# Fitting a minibinder to a strand edge and a helix face

How can a small protein grip a surface made largely of bare backbone and short side chains? A site on the metal ABC transporter ATPase from Caballeronia posed that problem: a strand edge offered hydrogen bonds, while the neighbouring helix presented a nonpolar patch bordered by charges.

The target sequence, possibly one domain of the protein: MGLGMQIACLGFASPGEVERDAGAELVLLSRTAGDILDCHLTVESYDDESGRRLHRARLDMVTCDLELLPGPGMTDAESRVAIHRAFEHAEHVLRERGSGR

The starting 94-residue minibinder: DPEEEFKRAVKIVKALVKIFGDAIDSVDFSLYEDGSLLLAFNYEGELVALLFSVDEDGGVKVRAVTREAYRELRSPEPLYSDSFDIDLLKALAQ

This is the structural model for those sequences.
Amino acid sequence: MGLGMQIACLGFASPGEVERDAGAELVLLSRTAGDILDCHLTVESYDDESGRRLHRARLDMVTCDLELLPGPGMTDAESRVAIHRAFEHAEHVLRERGSGR
Amino acid sequence: DPEEEFKRAVKIVKALVKIFGDAIDSVDFSLYEDGSLLLAFNYEGELVALLFSVDEDGGVKVRAVTREAYRELRSPEPLYSDSFDIDLLKALAQ
């Protein structure tokens, strides 16, 4: 069984945008995530105090040794960009963990 | 609704093409009775398969499945299967 991801969408009328972008990003992450058991993507859509629509994406990973690797929230006006940055950060974390071997 | 599920598959394939570009030349698509959607394509010489499903809490789940699991998933007959060939993928990339 391959790398799985749970997706939680908050504040969206339709989670389809998140689903499609997250799927593509999961393909890329799975190539570098040999020791990851599972991950959880949370994407929140909200209006800031000035009425501007923002998106915050966070990707948390669990290693095969059951270690939690929490991700920072990534914020952008576009959900696609927030999601990409969350995955980009996760890939960086995995690279850093592998570089000390 | 098959028409809505096809539209969903088209949107996902568009995102794949936007990210992977000409590195993929076709995408196989299968829709199952439980609402699961399986997409498969070759990327860098390896089979890549994504299973999109809804969990019991109504959340969306995506899994990158192995070649072995992909074969097993196709053993039960899907409700519908189709392919996006290179010409259709190019049209979707516009």

The binder's fourth strand paired with target Leu3, Met5 and Ile7. Its first helix and third strand covered target Gly23, Ala24 and Val27, flanked by salt bridges from binder Arg8 to target Glu19 and from binder Glu44 to target Arg31. All structures and binding outcomes here came from computation, not measurement.

Each mutant was made from the current lead, initially this starting design, and compared with it.

## 1. F41M/E44D/A64G

With F41M/E44D/A64G, the modelled interface deteriorated sharply. Binder Phe41 had grazed target Val27, Glu44 had paired with target Arg31, and Ala64 had rested against target Leu26. A shorter acid or a more flexible strand might have hurt, but the mutant could not be placed reliably, and the effects were inseparable.

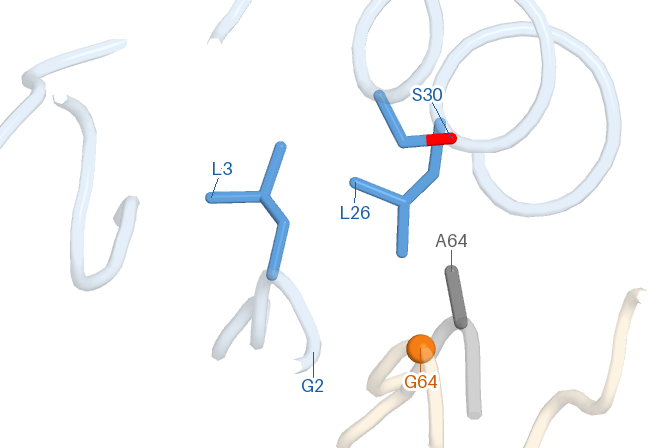
A64G near target Leu3 and Leu26, with the old side chain gray, the new orange and target residues blue. Dashes in these pictures mark polar contacts in a single prediction; only those that persist from model to model count as bonds in the text.

## 2. R63L

R63L left predicted binding about the same and was not kept. On the fourth strand, leucine gave up arginine's hydrogen bond to the backbone of target Gly2 and touched target Leu3 instead of Gly4. That bond appeared dispensable.

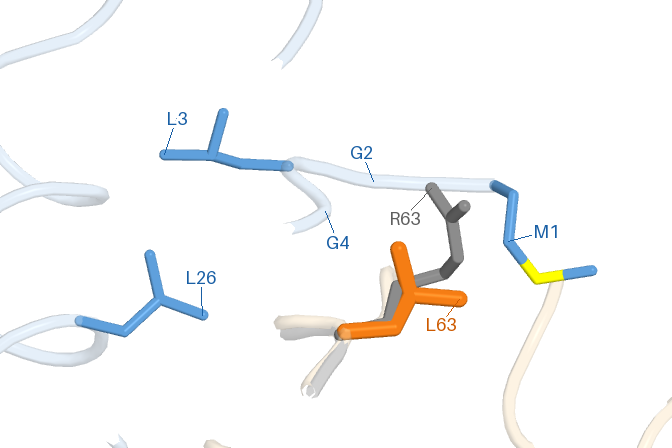
R63L beside target Met1 through Gly4.

## 3. F41R

F41R made the design far less likely to bind, by the model. This second-strand phenylalanine had only brushed target Val27, and the mutant yielded no trustworthy complex. Perhaps a charge in nonpolar surroundings disturbed the binder's own packing.

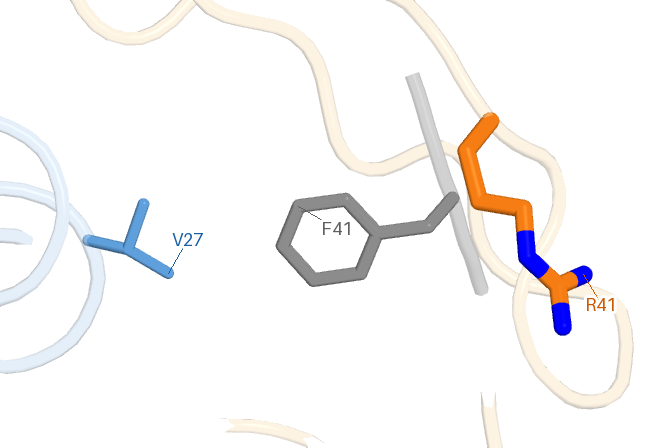
F41R near target Val27.

## 4. Y43H

The modelled interaction got weaker with Y43H. The second-strand tyrosine had lain against target Arg31. Histidine's placement was uncertain, but its smaller ring may have offered the arginine less support.

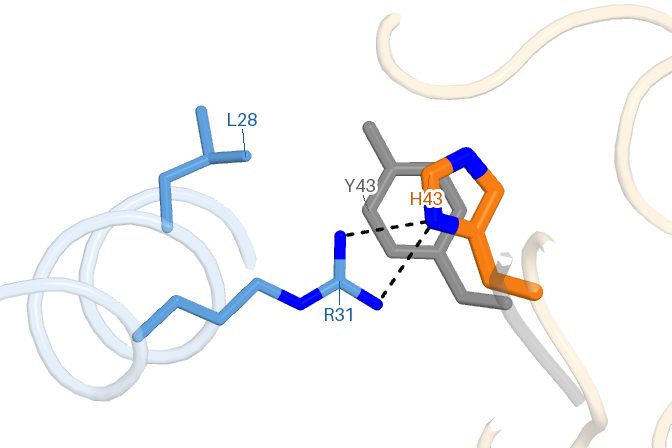
Y43H with target Leu28 and Arg31.

## 5. A64W

A64W weakened the modelled interaction greatly. Binder Ala64 had hydrogen-bonded to the backbone of target Leu3, with its methyl group against target Leu26. No dependable arrangement emerged, possibly because the bulky indole kept the strands apart.

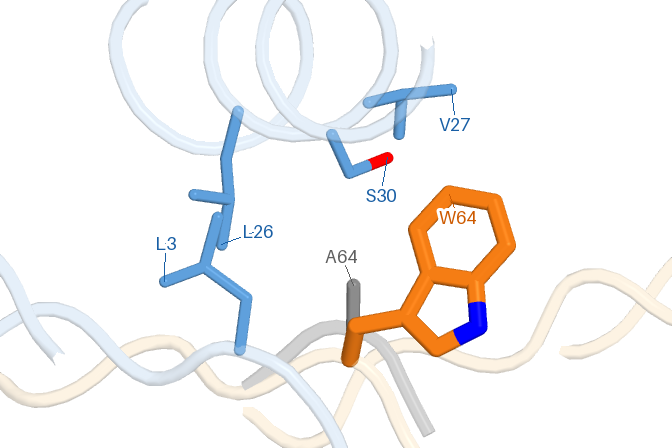
A64W among target Leu3, Leu26, Val27 and Ser30.

## 6. F52K

After F52K, the model judged binding less likely. The third-strand phenylalanine had covered target Glu19 and Gly23. Lysine could in principle pair with the glutamate, but no convincing complex formed, suggesting that a broad nonpolar cover mattered more.

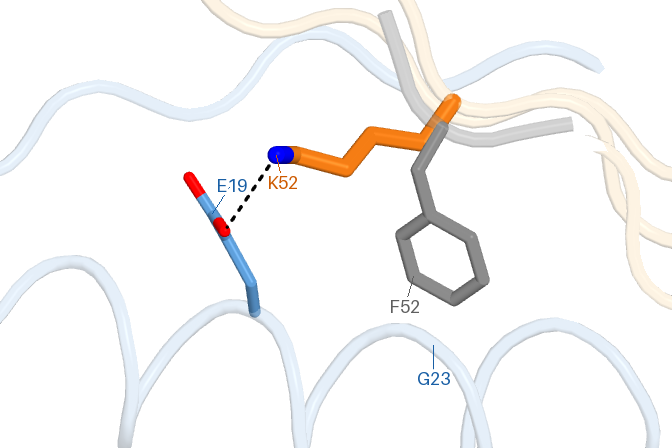
F52K beside target Glu19 and Gly23.

## 7. L16A/I19V/V62I/R63S

The modelled interface deteriorated with L16A/I19V/V62I/R63S. Binder Leu16 and Ile19 had met target Ala24, while binder Val62 and Arg63 lined the target strand. Shrinking both helix residues may have left a gap, although the new geometry was unresolved and no single substitution could be blamed.

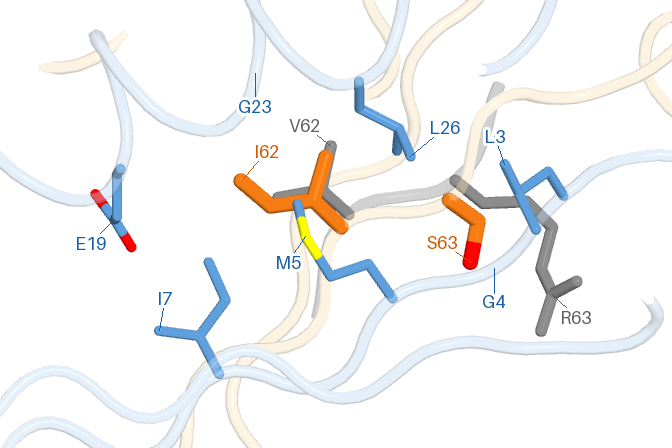
V62I/R63S near target Gly4, Met5 and Leu26.

## 8. L50M

L50M lowered the predicted likelihood of binding. From the third strand, leucine had covered target Gly23 and Val27. Methionine's contacts could not be established; its flexible chain perhaps fitted this shallow patch less snugly. The starting design remained the current lead.

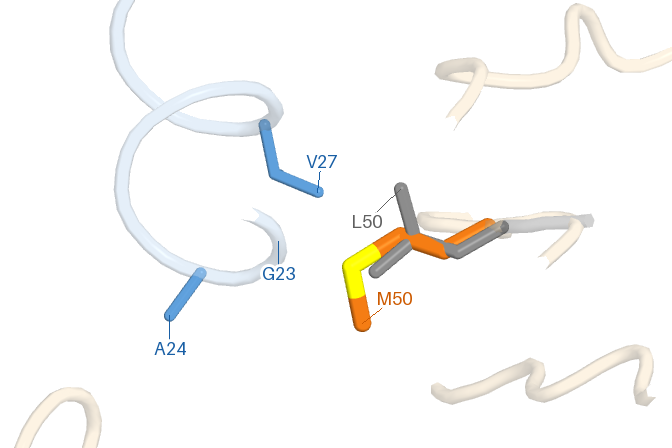
L50M facing target Gly23, Ala24 and Val27.

## 9. I12G/Y43E/E44R/F52M

I12G/Y43E/E44R/F52M made the modelled interaction much weaker. Binder Ile12 had touched target Arg20, Tyr43 and Glu44 had held target Arg31, and Phe52 had covered target Glu19 and Gly23. Without a reliable structure, plausible causes included glycine loosening the helix and the new arginine repelling target Arg31.

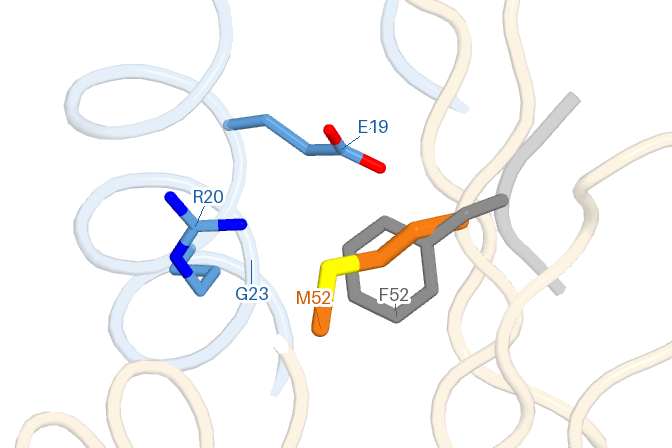
F52M near target Glu19, Arg20 and Gly23.

## 10. V60H

V60H made the modelled interaction much stronger, and this mutant became the current lead. On the fourth strand, histidine kept the backbone hydrogen bond and packing with target Ile7, but leaned against target Pro15 instead of Glu19. Binder Phe20 also gained contact with target Ala24. Flat rings often sit well against proline, which may explain the gain.

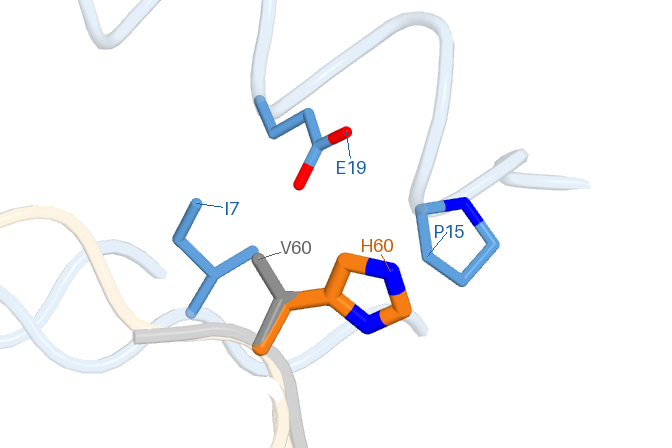
V60H with target Ile7, Pro15 and Glu19.

## 11. K61R

With K61R, the modelled interface held steady, and the current lead stayed. Both long, positive side chains lay against target Gln6 from the fourth strand, apparently doing the same job.

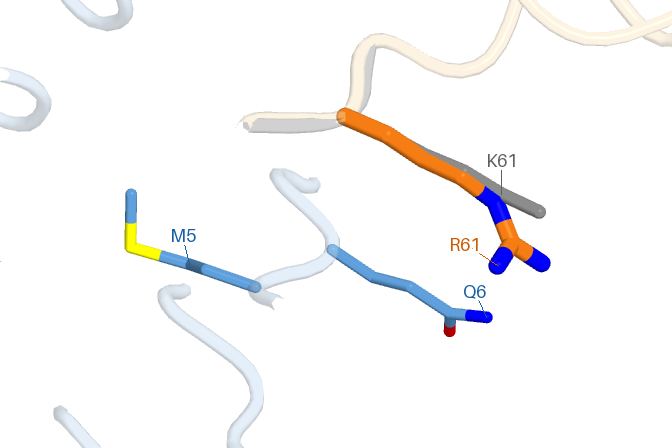
K61R beside target Met5 and Gln6.

## 12. I19V/K61R/E77P

I19V/K61R/E77P improved the modelled interface and was carried forward. Binder Val19 still met target Ala24, Arg61 still met target Gln6, and loop position 77 made no lasting target contact before or after. The contacts did not explain the gain. Since K61R alone had been neutral, the smaller helix residue or a stiffer loop may have contributed.

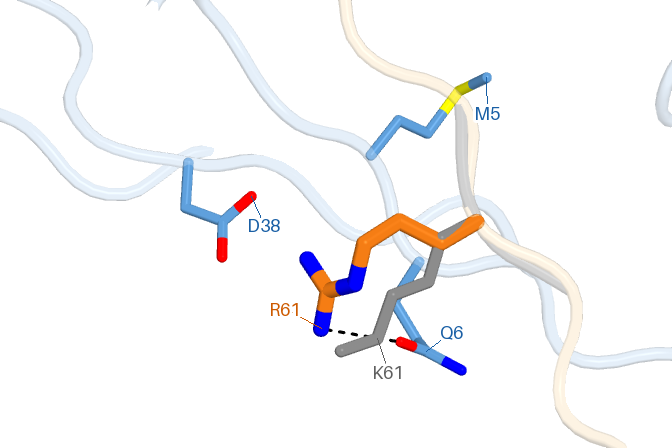
K61R with target Met5, Gln6 and Asp38.

## 13. G59V/V62I/A64V/L73V

The G59V/V62I/A64V/L73V mutant was more likely to bind, by the model, and became the current lead. Binder Val59 gained contact with target Gln6. Ile62 retained target Met5 and Leu26 while reaching target Ile7, Glu19 and Ala22, and Val64 added a backbone hydrogen bond to target Gly2. Position 73, in the binder's second helix, had no persistent target contact.

Meanwhile, binder His60 lost its packing against target Ile7, and binder Thr66 its backbone bond to target Met1. Beta-branched residues favor strands and could have both firmed this edge and filled space, although none was tested alone.

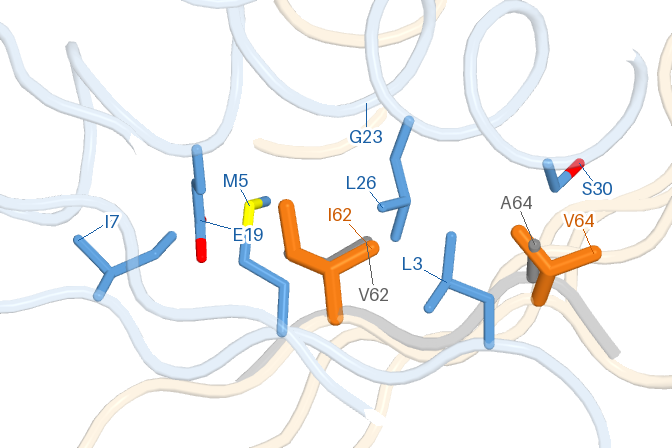
V62I/A64V near target Leu3, Met5, Ile7 and Leu26.

## 14. T66S

T66S made little difference to predicted binding and was set aside. Either loop residue merely skimmed target Met1 and Gly2, so threonine's methyl group seemed unimportant. A new contact between binder Val64 and target Val27 brought no evident benefit.

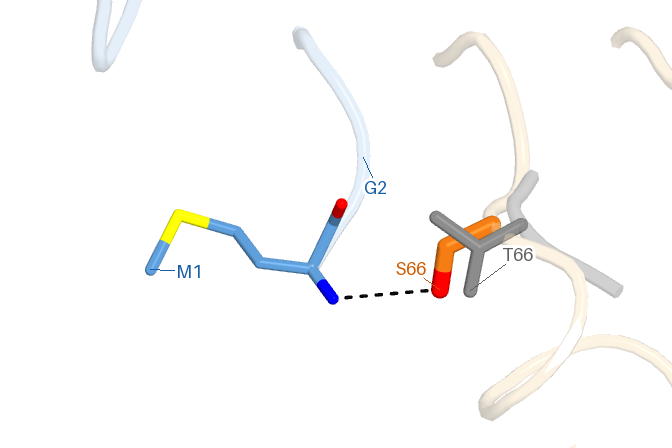
T66S beside target Met1 and Gly2.

## 15. I12L/L50I/R63F/V64I

The modelled interaction was essentially unchanged by I12L/L50I/R63F/V64I, which was not adopted. Binder Leu12 pressed closer to target Glu19 and Arg20, Phe63 added target Met1, and Ile64 added target Val27 and Ser30. However, binder Ile50 lost target Gly23, and binder Lys11 approached the similarly charged target Arg20. Gains and costs may have cancelled.

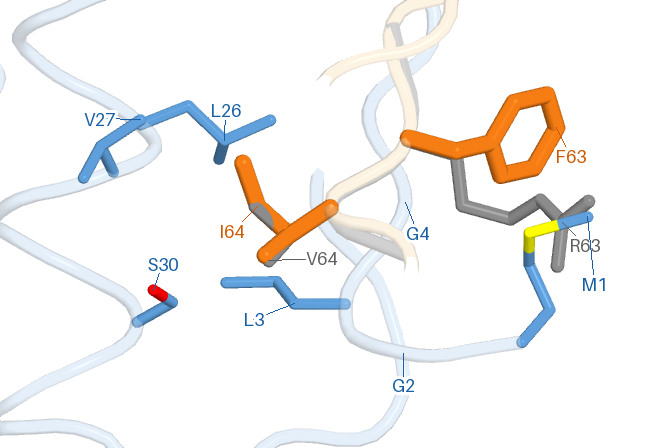
R63F/V64I with target Met1, Gly4, Leu26, Val27 and Ser30.

## 16. A15G

A15G strengthened the modelled interaction and joined the current lead. Alanine in the first helix had rested on target Arg20, whereas glycine only grazed target Arg20 and Ala24. Binder Lys11 and Lys18 gained contacts with target Gly16 and Arg80, respectively, while binder Phe52 lost target Gly23 and binder Ile62 lost target Glu19. Removing the methyl group perhaps let the helix settle more comfortably, despite glycine's usual cost to helices.

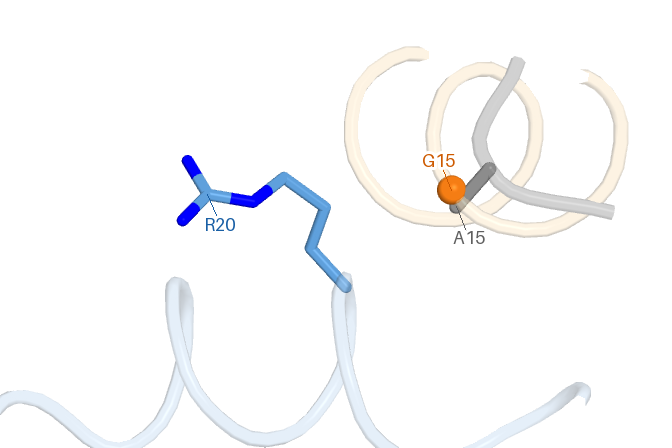
A15G beside target Arg20.

## 17. R8H/L16F/F20L/L51Y

With R8H/L16F/F20L/L51Y, the modelled interface deteriorated severely, and the current lead stood. In the binder's first helix, His8 replaced the salt bridge to target Glu19 with a hydrogen bond, Phe16 added target Gly23, and Leu20 lost target Val27. Third-strand Tyr51 lacked leucine's faint contact with target Met1. Losing the charge pair and some nonpolar cover plausibly hurt, but neither effect was isolated.

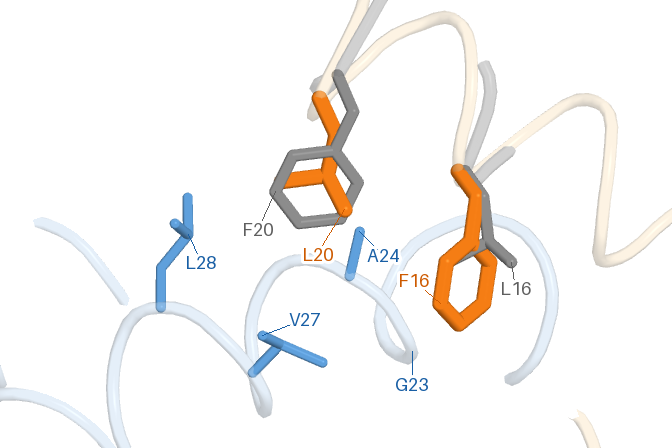
L16F/F20L facing target Gly23, Ala24, Val27 and Leu28.

## What the target asked of a binder

The best design carried A15G/I19V/G59V/V60H/K61R/V62I/A64V/L73V/E77P. By the model, it was far more likely to bind than the start, and its interface was predicted with confidence.

Its sequence: DPEEEFKRAVKIVKGLVKVFGDAIDSVDFSLYEDGSLLLAFNYEGELVALLFSVDEDGVHRIRVVTREAYREVRSPPPLYSDSFDIDLLKALAQ

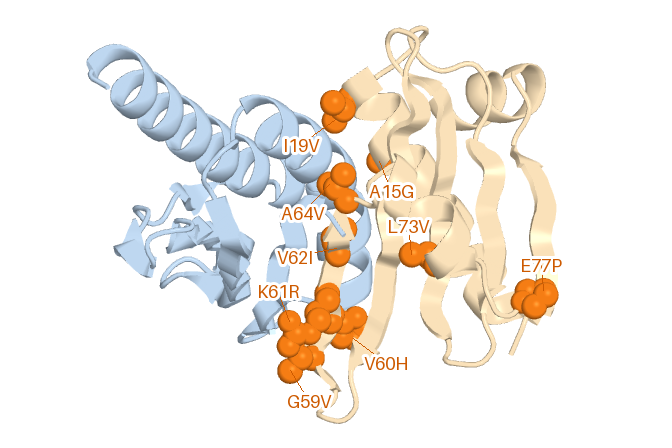
The final complex, with the target pale blue, the binder pale orange and side chains that differ from the start as orange spheres.

The predictions favored a binder strand paired with the target's backbone through positions 60, 62 and 64. Histidine at 60, beside target Pro15, gave the clearest single gain. Isoleucine at 62 and valine at 64, both against target Leu26, succeeded as part of a group, while positions 61, 63 and 66 tolerated the single substitutions tried.

Against the target helix, the predictions favored nonpolar cover from binder Leu16, Val19, Phe20, Leu50 and Phe52, with tiny glycine at 15. At the borders, the best design kept binder Arg8 opposite target Glu19, and binder Tyr43, Glu44 and Glu46 around target Arg31.

The model disfavored positive charges replacing binder Phe41 or Phe52, tryptophan at 64, histidine at 43 and methionine at 50. Extra contacts alone did not guarantee stronger predicted binding.